# Side-chain edits in a minibinder against Trinickia TonB

The target is the energy transducer TonB from Trinickia, possibly a single domain of it.

Target sequence: MAKQPPSASASSSAIPEHQASAVVASEAQTEPIFNAAYLHNPAPDYPPMALQRRWEGTVLLKVRVLADGRAEQVTVITSSGHASLDDAAVQAVTAWRFIPARRAGEAIDGWVHVPLVFKAE

Starting 69-residue minibinder: SLSKAELTRRIREEFLRMARRQGVEEEARRFQRRNPEIFEMFEPGEDGLSVEEAAFAVLNAFEMYRRGQ

Predicted starting complex, target first:
């Protein structure tokens, strides 16, 4: 019977800290944040032709946010029904800055959904 | 799994609860009436978002828009 040193097997068969450190991200992590005022994330510019035509809608984006707070990937999950509005949303959000996801106090890559509204009013 | 309609209903409810805590419930109700589709863009199961996560995403967008920008 391996006499595990007391330092190694307090509760445990395994050395979960090793593995837990690598795995903690999926269970205890935060989501990226985009709405903090100090980030200065402007709403998308309304494309002039879409505004003239009174095209409106909502766009849901899914954004991969890197540990440094930049958007790496911006994907349209739900289209507004107008490519110009969707493209304006993607263009704006690609330039945004985010508070990154965190796991155990460390910034990590993460995903966030960003809903945007275009109203001609 | 939740139906789309039930997911949407729960997202609306959670959004209003969050807005109430922040003292902006009346504005949030107006936003909801003007933008019902923003609550309907989330799909059950596929995005992995909980009701709370989706409601928080909408709240963040609402706050951005209510600042007048």
């Amino acid at each position: 019977m391996a006499k595990q040193p007391p330092s190694a097997s307090a509760s445990s068969s395994a050395i979960p800290e090793h593995q837990a450190s690598a795995v903690v991200a999926s269970e205890a992590q935060t989501e990226p944040i985009f709405n903090a005022a100090y980030l200065h994330n402007p709403a998308p510019d309304y494309p002039p032709m879409a505004l003239q035509r009174r095209w409106e809608g909502t766009v849901l984006l899914k954004v991969r946010v890197l540990a440094d707070g930049r958007a790496e990937q911006v994907t349209v999950i739900t289209s507004s029904g107008h490519a110009s509005l969707d493209d304006a949303a993607v263009q704006a959000v690609t330039a945004w800055r985010f508070i990154p996801a965190r796991r155990a106090g460390e910034a990590i890559d993460g995903w966030v959904h960003v809903p945007l509204v275009f109203k001609a009013e | 799994s939740l139906s789309k309609a039930e997911l949407t209903r729960r997202i609306r409810e959670e959004f209003l609860r969050m807005a109430r805590r922040q003292g902006v419930e009346e504005e949030a109700r107006r936003f909801q009436r003007r933008n019902p589709e923003i609550f309907e863009m989330f799909e059950p199961g596929e995005d992995g978002l909980s009701v709370e996560e989706a409601a928080f995403a909408v709240l963040n967008a609402f706050e951005m828009y209510r600042r007048g920008q």

The site spans target strand residues T58, V59, L60, H113, P115 and V117 and loop residues including E31, F34, N35, A43, W96 and K119. Structures and effects all come from prediction, with nothing measured in the laboratory. Each mutant is compared with the parent, the best design up to that point.

## F42N + R67Q

Predicted affinity decreases sharply with F42N + R67Q, and the mutant cannot be placed reliably. In the parent, loop residue F42 rests against target L60, while R67 in helix 4 only grazes target N35. A small polar asparagine plausibly covers leucine poorly, though the two effects cannot be separated.

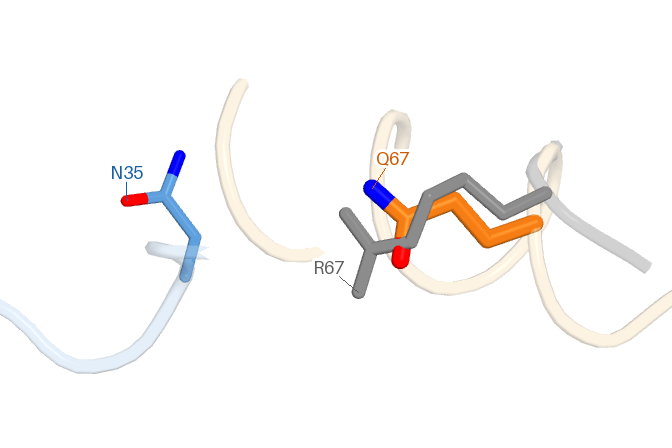
R67Q near target N35, overlaid on the parent's pose, with the old side chain gray, the new one orange and target residues blue. The close-ups each come from a single predicted structure, whose polar contacts are dashed; the discussion ignores those that don't recur across predictions.

## F15Y + D47G

F15Y + D47G improves predicted binding and becomes the parent. Position 15 in helix 1 has no persistent target contact before or after, and glycine gives up the contact between loop residue D47 and target H113. Elsewhere, binder M64 reaches target F34, while binder E53 stops pressing against the similarly charged target E31. These shifts may help, but neither edit can be credited individually.

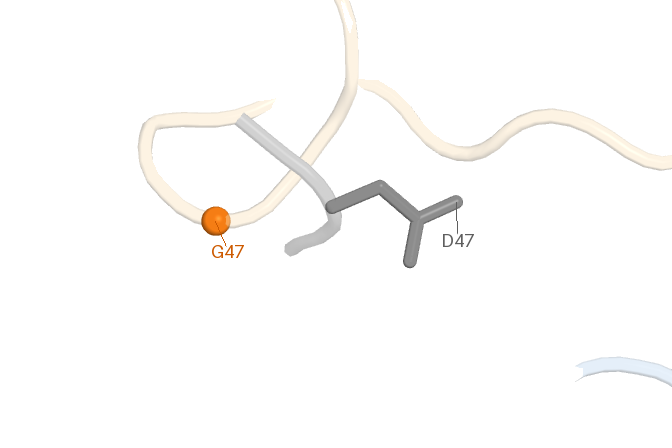
D47G, with the old binder overlaid on the new pose and no target residue close enough to draw.

## Q22K + I38V

Q22K + I38V is disfavored by the calculation. Position 22 in helix 1 stays off the interface. In helix 3, I38 lies against target P115 and V117, whereas the shorter valine meets target T58. Binder F56 gains target E31, and binder Y65 loses target L116. Reduced coverage of the strand may contribute in this background.

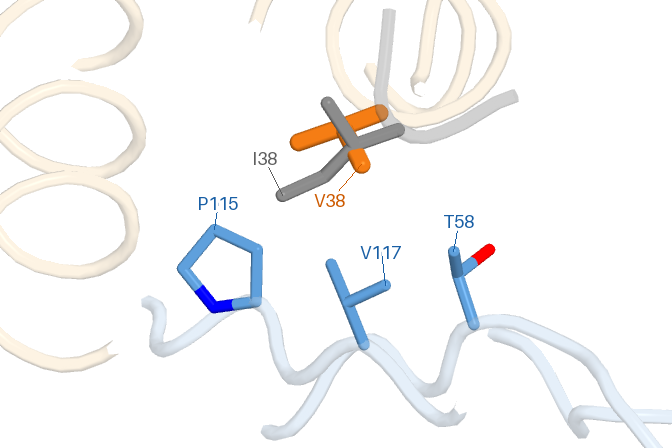
I38V with target T58, P115 and V117.

## I38V + M64F

Predicted affinity increases greatly with I38V + M64F, which becomes the parent. V38 only brushes target T58, P115 and V117. In helix 4, M64 contacts target F34 and W96, and phenylalanine keeps these while adding target N35, N41 and A43. Binder F56 also gains target E31, and binder E53 leaves that residue's negative charge. Since I38V also occurs in the preceding, disfavored mutant, a flat ring filling this aromatic patch is the likelier source of the gain, though this remains an inference.

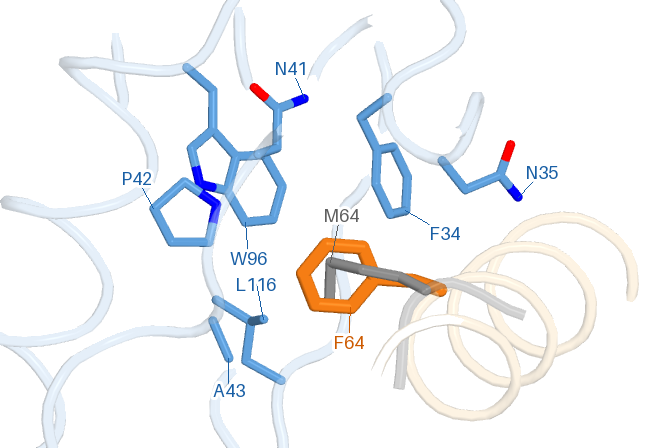
M64F among target F34, N35, N41, A43 and W96.

## N35D + R67M

The predicted effect of N35D + R67M is negative. Binder loop residue N35 lightly touches target V117 and K119, whereas aspartate sits against V117, placing a charge beside a nonpolar group. R67 hydrogen-bonds to the backbone of target N35; methionine contacts target N35 and A37 but cannot donate that bond. Either change could be costly, and binder E37 also loses target T58.

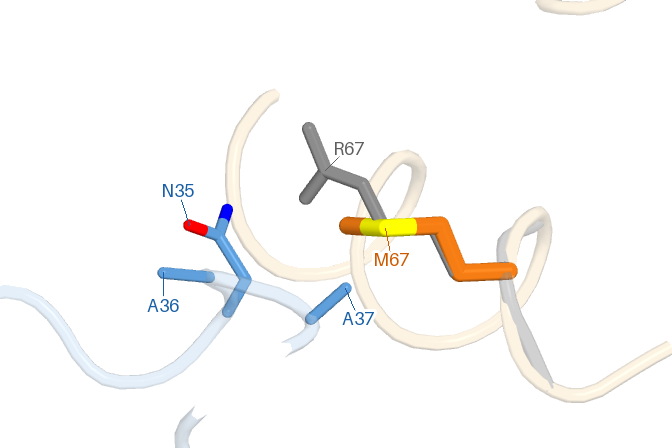
R67M with target N35, A36 and A37.

## A57L + Y65W

A57L + Y65W is strongly disfavored by the calculation, which finds no dependable binding mode. In the parent's helix 4, A57 fits against target P115, and Y65 lies along target L116 and V117, hydrogen-bonding to the V117 backbone. Leucine may crowd the proline, and tryptophan lacks the tyrosine hydroxyl.

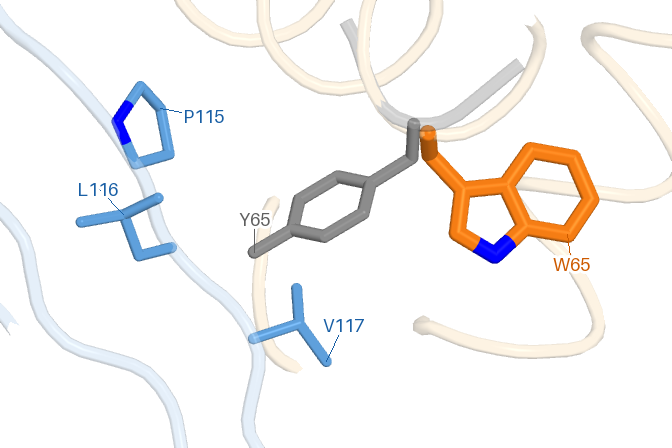
Y65W overlaid on the parent's pose, beside target P115, L116 and V117.

## V38P + F42I

Predicted binding is greatly reduced by V38P + F42I. Proline settles against target T58, replacing the valine's glancing contacts, and I42 retains target L60. However, binder E37 loses target T58, and binder M41 loses both target P115 and its backbone hydrogen bond with target T78. Proline may distort helix 3 and the following loop, although F42I could also contribute.

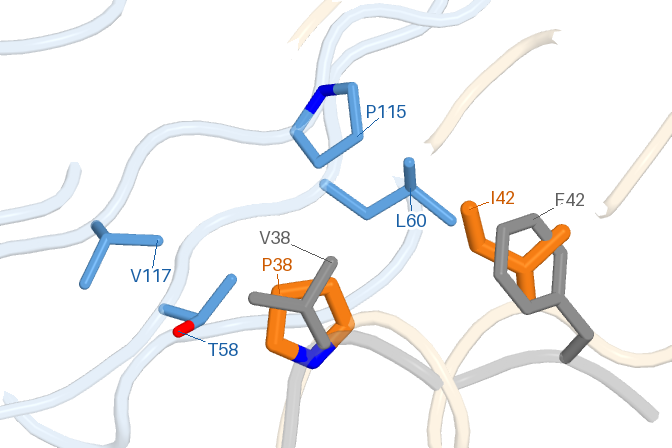
V38P + F42I with target T58, L60, P115 and V117, the old binder overlaid on the new pose.

## L49S + F64Q

L49S + F64Q has a large negative predicted effect. Loop position 49 trades nonpolar contact with target H113 for a hydrogen bond. Q64 bonds to the target N41 backbone and keeps target W96, but gives up target F34, N35 and A43. Binder E53 again approaches target E31, and binder N60 loses its backbone bond with target N35. The new polar contacts apparently cannot offset these changes.

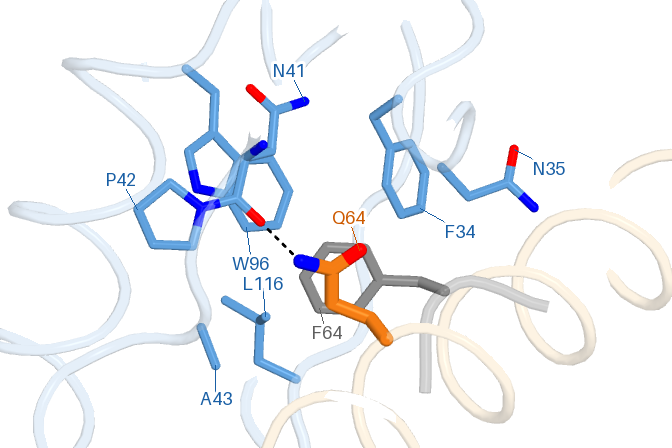
F64Q among target F34, N35, N41, A43 and W96.

## Q22K + G47D

Predicted binding is essentially unchanged by Q22K + G47D, so the parent is retained. Neither position contacts the target consistently, before or after. Restoring aspartate does not restore its contact with target H113, suggesting that glycine is not essential in this background.

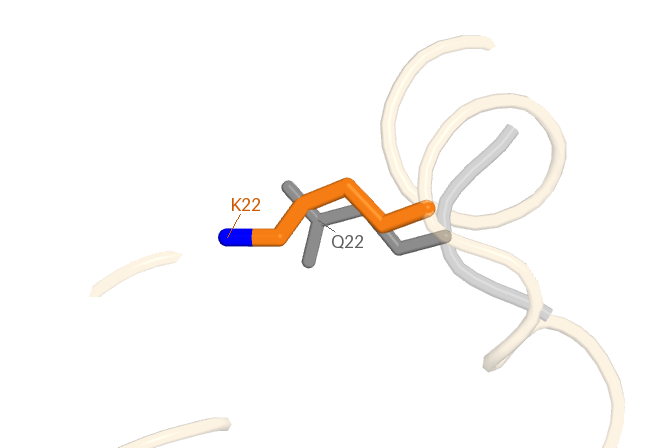
Q22K, with no target residue near enough to draw.

## R34K + E63T

Predicted affinity decreases with R34K + E63T. In helix 2, lysine preserves the backbone hydrogen bond between R34 and target K119 but loses the salt bridge to target E121. In helix 4, T63 contacts target N35 more fully than E63 does. The missing bridge is the more evident cost, perhaps because lysine lacks arginine's reach and forked tip.

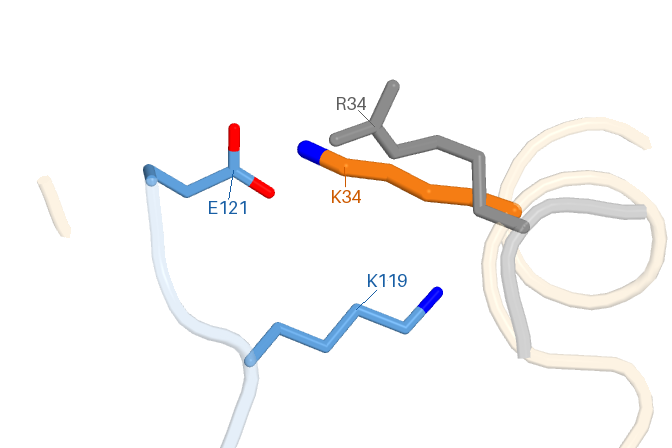
R34K with target K119 and E121.

## A54K + F64Q

The calculation heavily disfavors A54K + F64Q and yields no trustworthy complex. A54 in helix 4 has no lasting target contact, whereas F64 covers the patch around target F34 and W96. A second poor result with glutamine points toward loss of the ring, though lysine might also disturb the binder's fold.

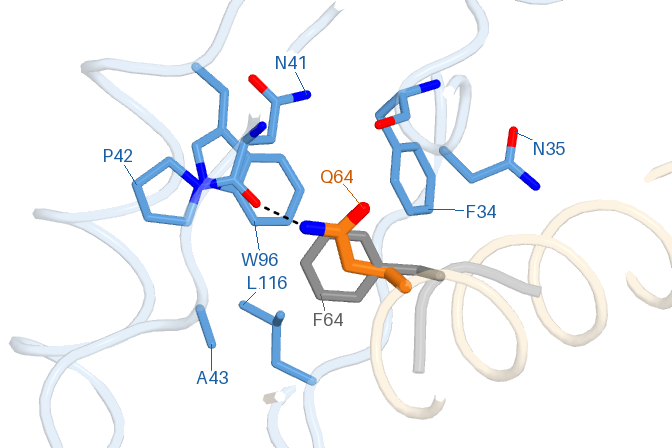
F64Q with the target patch around F34, N41 and W96.

## F56I + A61F

With F56I + A61F, both in helix 4, predicted affinity decreases steeply. I56 scarcely reaches target E31, which F56 lies against. F61 extends alanine's contact with target P115 to L116 and V117, but binder Y65 loses its contact and hydrogen bond with target V117, and binder N60 loses a bond to target N35. The added bulk seems to displace existing interactions.

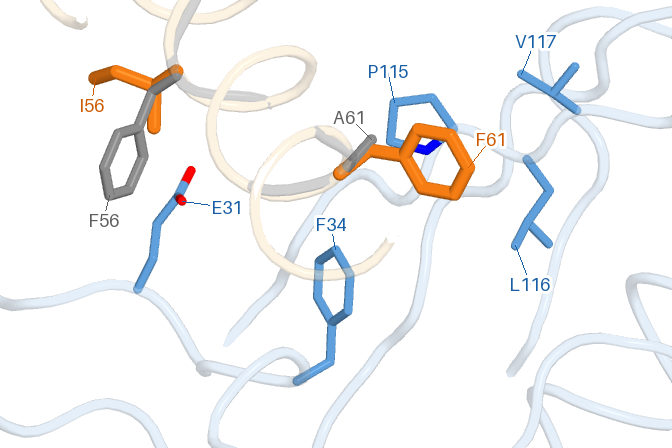
F56I + A61F with target E31, F34, P115, L116 and V117.

## E37Q + F64H

Predicted binding is much reduced for E37Q + F64H. In helix 3, glutamine keeps target T58 but forfeits the salt bridge from E37 to target K119. H64 retains most of the phenylalanine's partners and bonds to the target N41 backbone, yet loses target A43. Binder Y65 also detaches from target V117. Both the lost charge and the smaller, more polar ring may matter.

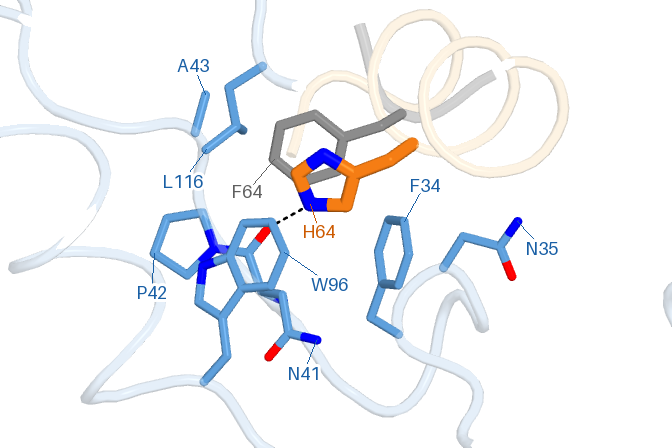
F64H among target F34, N35, N41, A43 and W96.

## F42V + R67W

The predicted effect of F42V + R67W is strongly negative, leaving the binder's placement uncertain. Valine offers target L60 less surface than F42 does, and tryptophan is unlikely to reproduce the bond from R67 to the target N35 backbone. The individual contributions are unresolved.

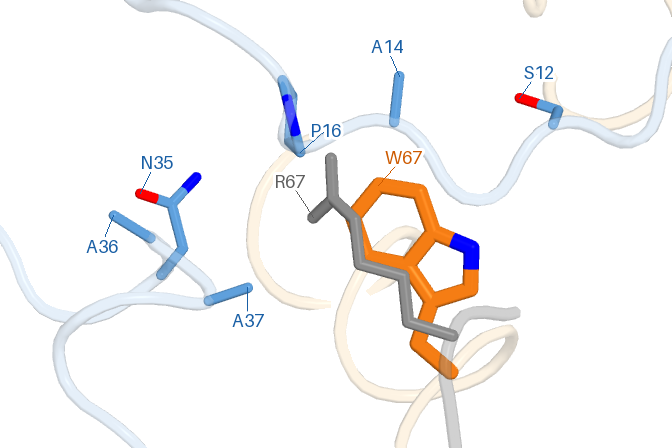
R67W with target S12, A14, P16, N35, A36 and A37.

## M41F + F56Y

M41F + F56Y causes a large decrease in predicted affinity. Loop residue M41 nestles among target T58, L60, T78 and P115. Phenylalanine loses P115 and the backbone bond with T78, and binder E37 loses target T58. Since Y56 retains target E31, the contacts suggest that a rigid ring at 41 fits less well than flexible methionine.

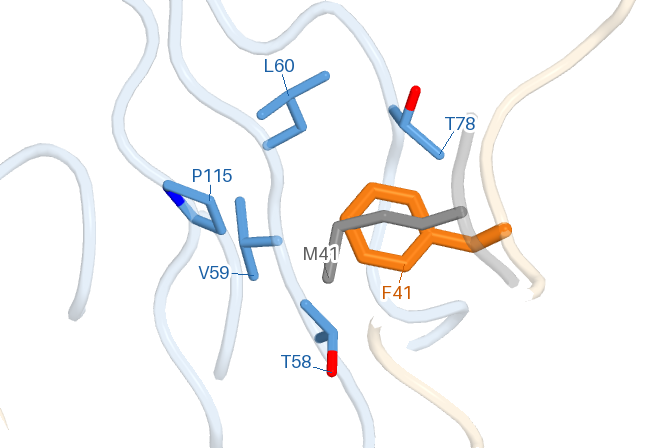
M41F with target T58, V59, L60, T78 and P115.

## F56Y + F64I

F56Y + F64I greatly reduces predicted binding, and no credible arrangement emerges. Tyrosine adds a hydroxyl to the ring that meets target E31, while branched isoleucine probably cannot span target F34, A43 and W96 as phenylalanine does. F56Y occurs in the preceding mutant too, so it may share responsibility.

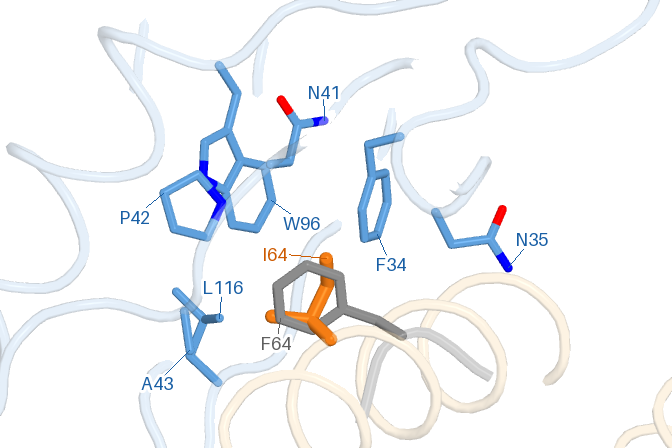
F64I among target F34, N35, N41, A43 and W96.

## Final design and site preferences

The best design carries F15Y + D47G + I38V + M64F. Its interface is confidently modelled, and its predicted binding is greatly improved over the start.

Final sequence: SLSKAELTRRIREEYLRMARRQGVEEEARRFQRRNPEVFEMFEPGEGGLSVEEAAFAVLNAFEFYRRGQ

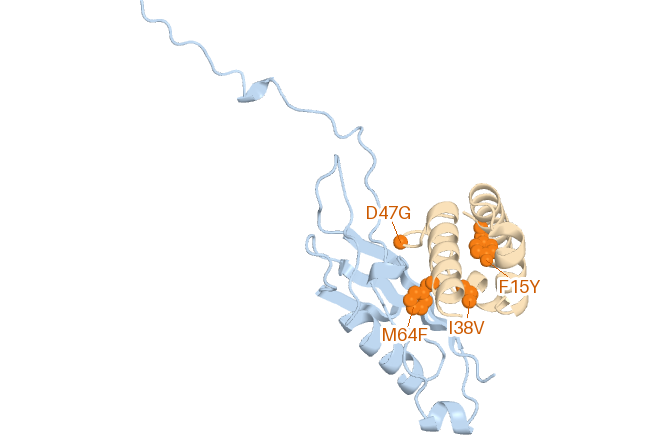
The final complex, with the target pale blue, the binder pale orange and side chains differing from the start as orange spheres.

Because the edits come in pairs, preferences at single positions are inferences. The predictions favor phenylalanine at binder position 64, against target F34 and W96, over methionine, glutamine, histidine or isoleucine. Along the target strands, they favor flexible M41 near T58 and T78, aromatic F42 over L60, nonpolar L49 at H113, small A57 and A61 against P115, and Y65 bonded to the V117 backbone. Binder F56 is retained against target E31.

Around this core, the favored design pairs binder R34 with target E121 and binder E37 with target K119, while binder N60 and R67 hydrogen-bond to target N35. The calculations argue against added bulk facing target P115, proline at binder position 38, loss of the salt bridges, and trading broad nonpolar contact for an isolated hydrogen bond.